Substitutions in a nanobody designed against a cupin from Acidobacteriota

The target was a cupin from Acidobacteriota, or possibly one domain of it.

Target sequence: MKDEQNTNKPEWLESLDAVIAAPEHHKVLLENERVRVLDTRITPGASTPVHTHRWSSVLYILGMSNFVRFDADGNVVFDSRTAQGLPPAGTILWSPPLPAHFVKNVGDGEIRVISVELKD

Starting nanobody (VHH), numbered sequentially along the chain: QVQLVETGGGLVQAGGSLRLSCAASGNTSDIFRMGWYRQAPGKQRELVAAIINEVFKKYADSVQGRFTISRDNAKNAVYLQMNSLTPEDTAVYFCNARAIDESKGYKPVDYWGQGTQVTVSS

Predicted starting complex, target first:
């Protein structure tokens, strides 16, 4: 089985970058050599394509809904319904890089997050 | 709750080409991966090619460079272009769809077509 090769240790294929692989869900608000700022939106019932976020980021929550995150094989890696509540609007969070995954909005509200990705 | 129908199999001489097609119907909204597997007599079913979205593709080492998978999401269809065929490619080829299934706690579920025979003569 030939996979995407990790011959140079990169797990961050450009074809899976969030803006390229999931452009309907990640809109670039600003980008320079230091940061990329994304407006992330997932409407109720929608699933994103498989994608990655290669940089660490600061997340500003504008709205949350219950969601399930899956790895590239479809295994559940996080289910918000098992957590102790959703972060309210105005919450600021830190996110490490996220390898290949996809997200389904399983709630009744829009997920909307501003992400400030920090380019190293 | 997903039905898969393969077409395009048949008999071909070595060095020839075939194009397999697979159409998905039913509850297709949660399919996240489609692909092709094959099974030769007396052997286990093996992955030939898989596609996630329309961009991330995987191939078995034995078919890399000769086979090309593509997907038409509007038609819920997946295709396998098979070039430079050899007798070792002779097998039943199965279309596969992998989906998340809410009723099973969002665990992945595989759906399979009935298979289409590919026979490569020397």
């Amino acid at each position: 089985m030939k996979d995407e090769q990790n011959t140079n240790k990169p797990e961050w294929l450009e074809s899976l970058d969030a803006v390229i692989a999931a452009p309907e869900h990640h809109k670039v608000l600003l980008e320079n050599e230091r940061v990329r700022v994304l407006d992330t939106r997932i409407t109720p019932g929608a699933s994103t394509p498989v994608h990655t976020h290669r940089w660490s980021s600061v997340l500003y929550i504008l709205g949350m809904s219950n969601f399930v995150r899956f790895d590239a094989d479809g295994n559940v890696v996080f289910d918000s319904r098992t957590a102790q509540g959703l972060p309210p609007a105005g919450t600021i969070l830190w996110s490490p890089p996220l390898p290949a995954h996809f997200v389904k909005n399983v709630g009744d509200g829009e997920i909307r997050v501003i992400s400030v990705e920090l380019k190293d | 709750q997903v039905q898969l129908v393969e077409t395009g199999g048949g008999l071909v001489q070595a060095g020839g080409s075939l194009r397999l097609s697979c159409a998905a119907s039913g509850n297709t909204s949660d399919i996240f991966r489609m692909g092709w597997y094959r099974q030769a007599p007396g052997k286990q079913r093996e992955l030939v090619a898989a596609i996630i979205n329309e961009v991330f593709k995987k191939y078995a080492d034995s078919v890399q460079g000769r086979f090309t998978i593509s997907r038409d999401n509007a038609k819920n269809a997946v295709y396998l272009q098979m070039n430079s065929l050899t007798p070792e490619d002779t097998a039943v080829y199965f279309c596969n769809a992998r989906a998340i299934d809410e009723s099973k706690g969002y665990k992945p579920v595989d759906y399979w077509g009935q298979g289409t025979q590919v026979t490569v003569s020397s």

All structures and binding outcomes described here were predicted by computation, not measured.

The first trial made the substitution N53D in the binder's CDR2. The asparagine had rested against target V50 and formed a hydrogen bond to its backbone. The variant was predicted to bind worse and could not be placed reliably on the target, so the starting design was kept. Aspartate is close to asparagine in shape, which suggests that the cost came from its negative charge or from losing the amide as a hydrogen-bond donor.

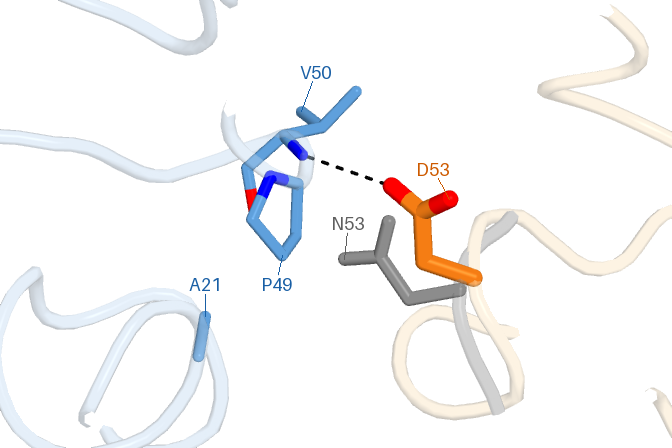
N53D near target A21, P49 and V50, with the old side chain in gray, the new one in orange and target residues in blue. Only one of the repeated predictions is pictured each time, with dashes for its possible hydrogen bonds; the discussion ignores those that don't recur across predictions.

The second trial introduced K58Y, also in CDR2, replacing a lysine that lay against target D3 and formed a salt bridge with it. The modelled interaction got weaker, and the binder's position became uncertain. Tyrosine offers a broad surface but no positive charge to pair with aspartate, so loss of the salt bridge was a plausible cause.

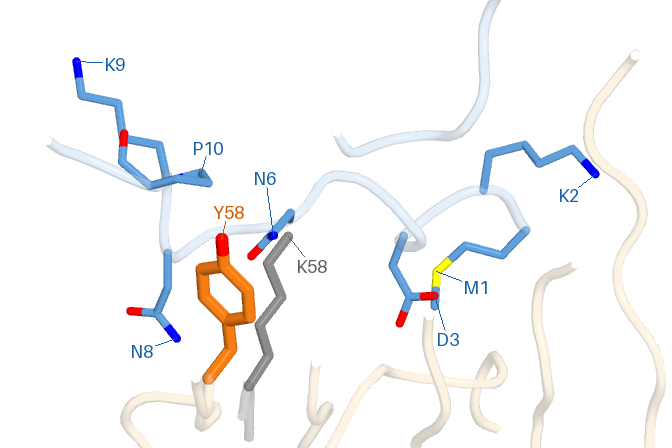
K58Y beside the target's N-terminal residues, including K2, D3, N6 and N8.

The third trial, N53Q, lengthened the side chain that touched target V50 and bonded to its backbone. The result was a large predicted loss, with no dependable binding geometry. Glutamine retains the amide but carries it one methylene farther out, so this site probably depended on the reach of the group as well as its chemistry.

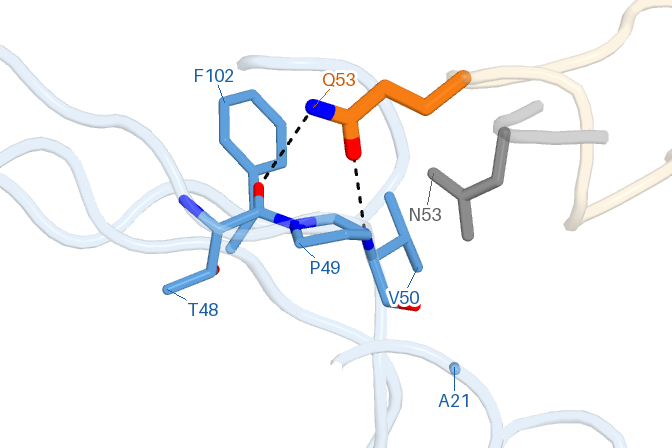
N53Q with target A21, T48, P49, V50 and F102.

In the fourth trial, R33S replaced a CDR1 arginine that only grazed target D73. This variant was expected to be a weaker binder, and its contacts could not be assigned with confidence. So faint an original contact did not explain the result well, although the arginine may have contributed a longer-range attraction to the aspartate.

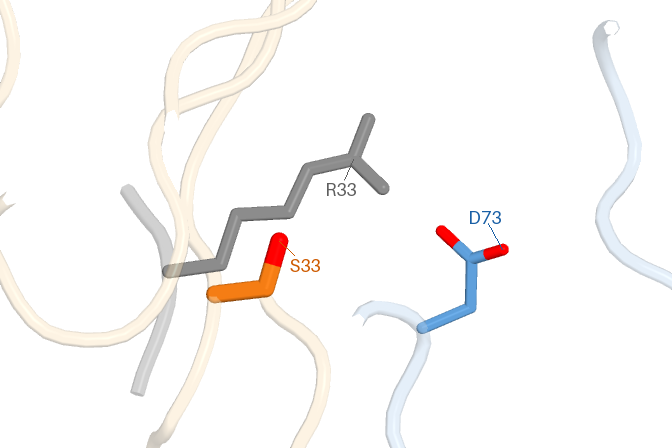
R33S near target D73.

The fifth trial combined F32Y+Y106T. Binder F32, in CDR1, had lain against target D73, G74 and F102, while binder Y106, in CDR3, covered target V68, F70, K104 and V106. The pair was predicted to impair binding and left the arrangement of the complex unclear. Either the added hydroxyl at 32 or the missing ring at 106 could have been responsible, and this trial could not separate them.

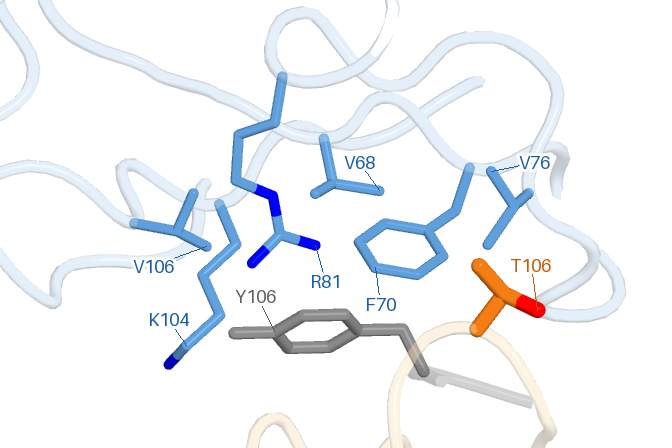
Y106T, with the variant laid onto the earlier design's pose, near target V68, F70, K104 and V106.

The sixth trial made F32Y alone, altering only the ring that met target D73, G74 and F102. It was predicted to bind worse than the starting design, with no well-defined placement. The hydroxyl was therefore unfavorable by itself, perhaps because it crowded the site or was buried without a partner. The separate effect of Y106T remained unknown.

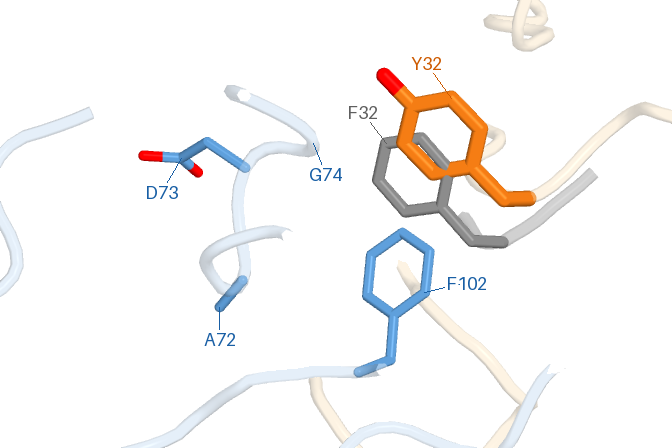
F32Y with target A72, D73, G74 and F102.

In the seventh trial, F32H put an imidazole in place of the same phenyl ring beside target D73, G74 and F102. A predicted loss followed, and no trustworthy complex emerged. Histidine is flat and aromatic but smaller and more polar, so it may have been a poorer partner for the target's phenylalanine.

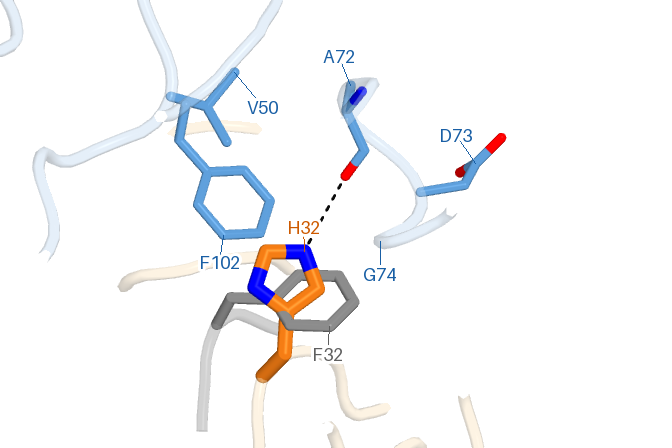
F32H with target V50, A72, D73, G74 and F102.

The eighth trial, Y106L, replaced the tyrosine that spanned target V68, F70, K104 and V106. Predicted binding was essentially unchanged, and the substitution was not carried forward. Leucine kept the contacts with V68 and F70 but lost the others, while binder E102 gained contact and a salt bridge with target K104. An aliphatic side chain apparently sufficed for the hydrophobic part of this patch, and the new charge pair may have made up the difference.

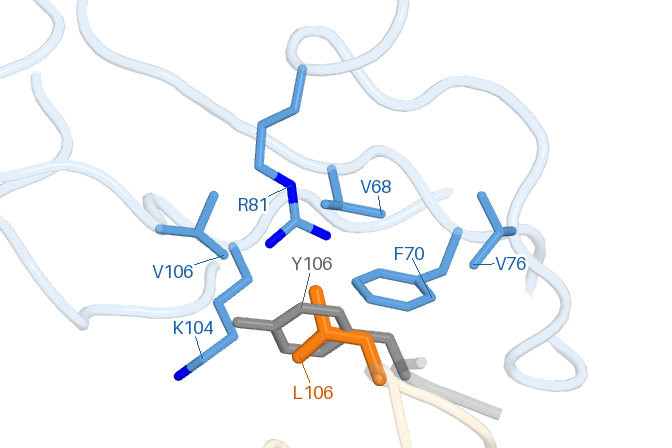
Y106L among target V68, F70, V76, R81, K104 and V106.

The ninth trial made P108I in CDR3, where proline had sat against target G74. The modelled interaction became weaker, and the binder had no clear orientation. Proline restricts the backbone and may have helped shape the loop. A branched isoleucine might also have fitted less easily so close to the target's main chain.

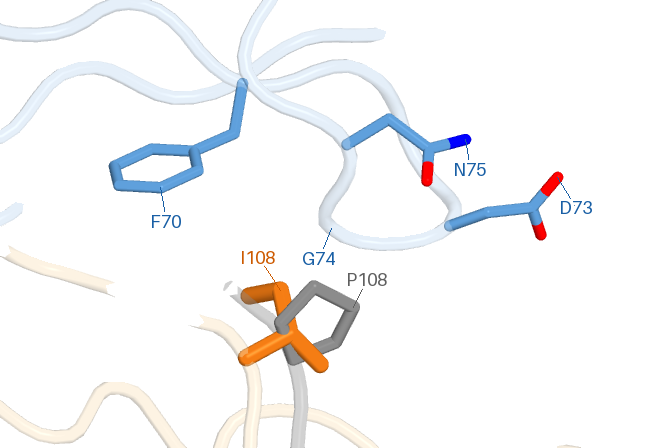
P108I with target F70, D73, G74 and N75.

The tenth trial, I100Y, changed a CDR3 isoleucine that contacted the rings of target F70 and F102. The variant was expected to be a weaker binder, and its position on the target was unresolved. Although aromatic residues often pair well, tyrosine may have been too long or too polar at its tip for the space that isoleucine occupied.

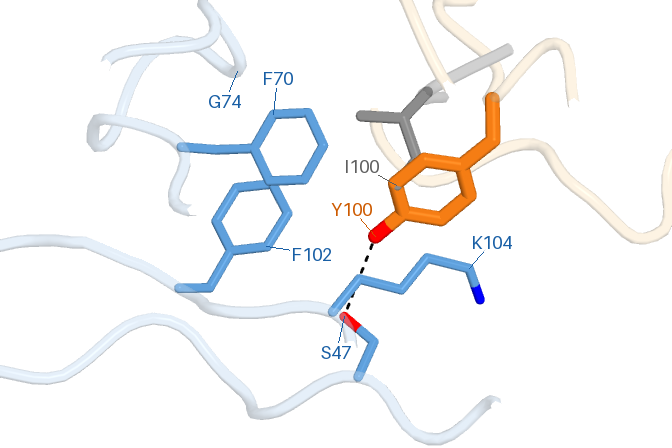
I100Y with target S47, F70, G74, F102 and K104.

In the eleventh trial, F32I exchanged the ring against target D73, G74 and F102 for a branched aliphatic group. It was predicted to impair binding and gave no reliable set of contacts. Taken with the tyrosine and histidine variants, this suggested that neither hydrophobicity nor aromaticity alone was enough, and that the site favored the flat, nonpolar shape of phenylalanine.

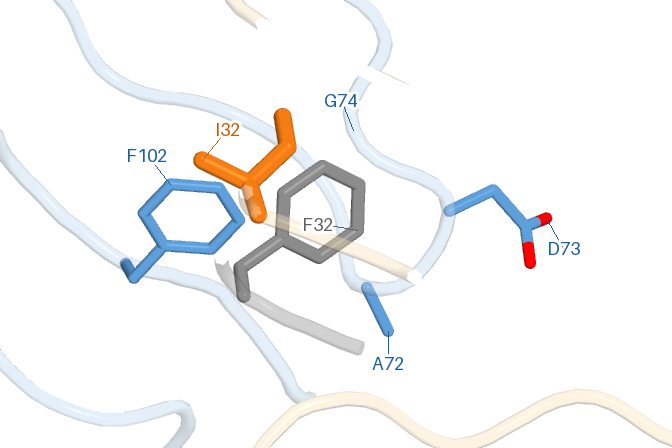
F32I with target A72, D73, G74 and F102.

The twelfth trial made R98F in CDR3, at an arginine in only marginal contact with target D73. The variant was predicted to bind far worse and could not be positioned with confidence. The original contact did not account for so large an effect. As with R33S, removing a positive charge near D73 may have mattered, or the arginine may have supported the conformation of its own loop.

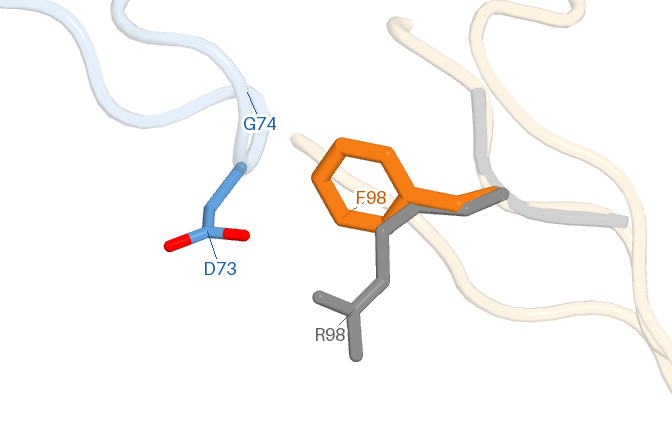
R98F, with the variant laid onto the earlier design's pose, near target D73 and G74.

The thirteenth trial, still on the starting design, introduced F56L in CDR2, where phenylalanine had leaned on target L13 and L16. This brought a predicted gain, and the variant became the best design so far. Leucine only brushed target T7, L13 and L16, but binder K57 gained contact and a salt bridge with target E4, and binder K58 reached target N8. The benefit may have been indirect, with the smaller side chain letting its neighbors settle against the target's N-terminal segment.

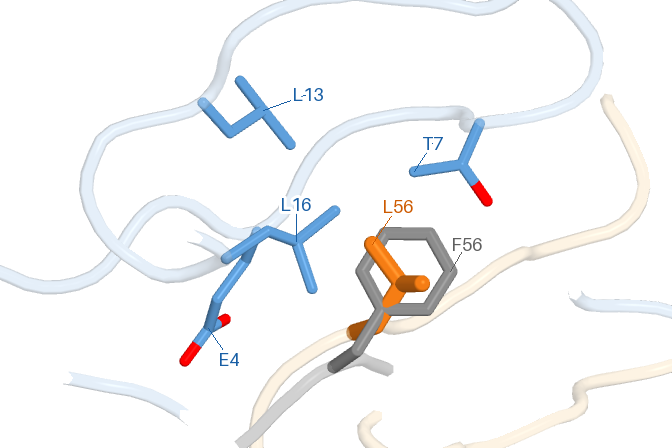
F56L with target E4, T7, L13 and L16.

The fourteenth trial added I52T+V55G to the F56L design. In CDR2, I52 had rested on target V50, while V55 lightly touched target K2, D3 and E4. The modelled interaction got stronger, and both substitutions were carried forward.

The binder shifted on the target. T52 still met V50, G55 had no persistent contact, and binder E54 now lay against target P49 and V50 with a hydrogen bond to the V50 backbone. Binder N53 lost its own bond to that backbone, binder D30 lost its salt bridge with target K104, and binder K57 no longer packed against target E4. Smaller side chains and a more flexible backbone may have let the loop sit more favorably, but neither substitution could be credited alone.

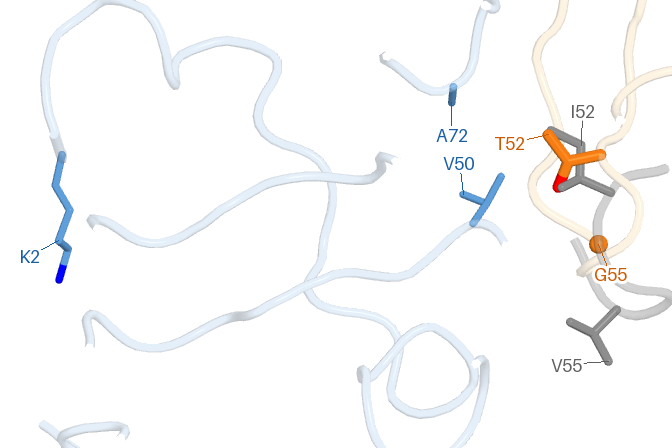
I52T+V55G with target K2, V50 and A72.

In the fifteenth trial, S29P replaced a CDR1 serine that had no lasting contact with the target. The variant was predicted to bind worse than the best design so far and was set aside. Proline made no consistent contact either, so the contacts offered no explanation. Its constrained backbone may have disturbed the loop carrying binder D30 and F32.

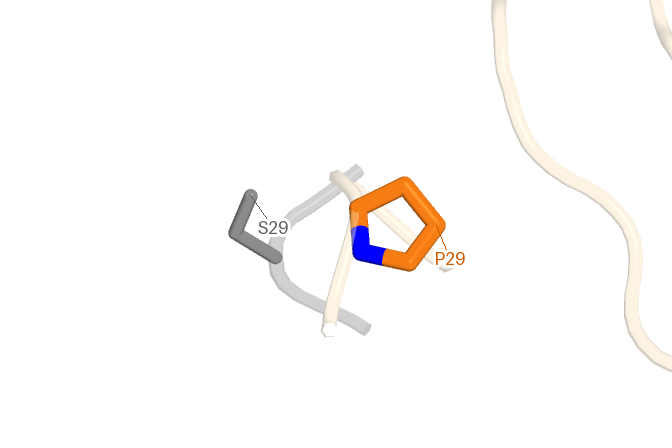
S29P, with the old binder laid onto the new pose and no target residue close enough to be drawn.

The sixteenth trial made E54G, removing the CDR2 glutamate that lay against target P49 and V50 and bonded to the V50 backbone. The variant was expected to be a much stronger binder and became the best design so far.

Glycine made only light contact with target S15, L16, A21, P49 and V50. Binder N53, however, recovered its hydrogen bond to the V50 backbone and gained contact with P49, and binder D30 regained its salt bridge with target K104. A hydrogen bond from binder R98 to the backbone of target D73 was lost. Removing a charged side chain from a largely nonpolar patch probably let N53 return to a better position, which would mean that the glutamate had cost more than its contacts provided.

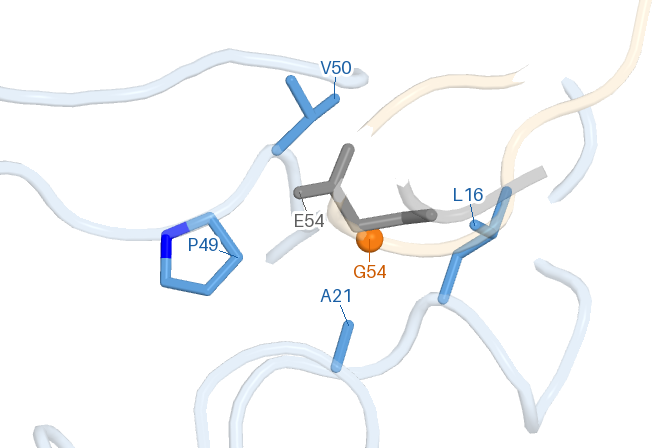
E54G with target L16, A21, P49 and V50.

The seventeenth trial introduced I100Q into that design, at the isoleucine against target F70 and F102. It was predicted to impair binding severely and was not kept. Glutamine formed a hydrogen bond to target S47 and still touched F70, but it lost F102, and binder Y106 lost contact with target V106. The new polar bond apparently could not repay the lost hydrophobic packing. Together with I100Y, this pointed to a preference for a compact, nonpolar side chain.

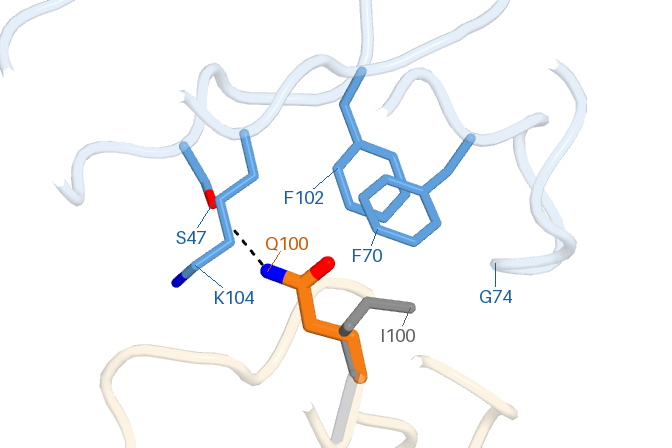
I100Q with target S47, F70, G74, F102 and K104.

The best design overall came from the sixteenth trial and carried I52T+E54G+V55G+F56L, all in CDR2. It was predicted to bind far better than the starting design, and its interface was modelled with confidence.

Final nanobody sequence: QVQLVETGGGLVQAGGSLRLSCAASGNTSDIFRMGWYRQAPGKQRELVAAITNGGLKKYADSVQGRFTISRDNAKNAVYLQMNSLTPEDTAVYFCNARAIDESKGYKPVDYWGQGTQVTVSS

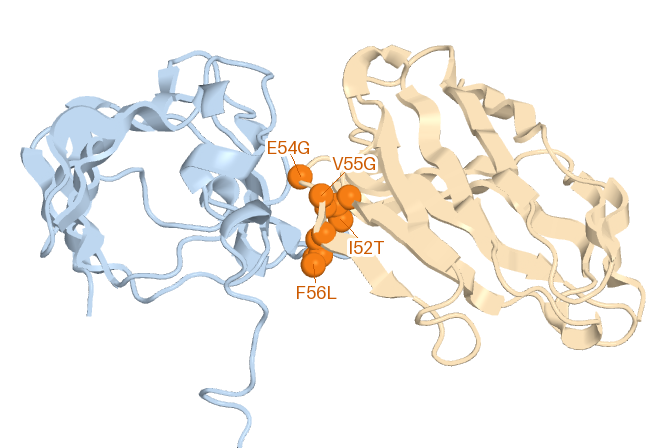
The whole final complex, with the target in pale blue, the binder in pale orange and the side chains that differ from the start as orange spheres.

Against this target, the predictions favored a closely fitted hydrophobic center around target F70, G74 and F102. On the binder, that meant phenylalanine at 32, isoleucine at 100 and proline at 108, where every replacement tried was a predicted loss. Position 106, over target V68 and F70, accepted tyrosine or leucine about equally. Around this center, the predictions favored complementary charges: arginines at 33 and 98 near target D73, with R33 forming a salt bridge to it in the final complex. Binder D30 paired with target K104, although it was never itself substituted.

In CDR2, the predictions favored asparagine at 53 for its bond to the target V50 backbone, surrounded by smaller residues than the starting ones: glycine at 54, leucine at 56 against target L16, and threonine at 52 with glycine at 55, which were tested only together. Lysine was preferred to tyrosine at 58 in the starting design, though its salt bridge was not among the final contacts. The changes to avoid, by these predictions, were added polarity or altered shape at 32 and 100, acidic side chains at 53 and 54, a longer amide at 53, proline at 29, and removal of either arginine near target D73.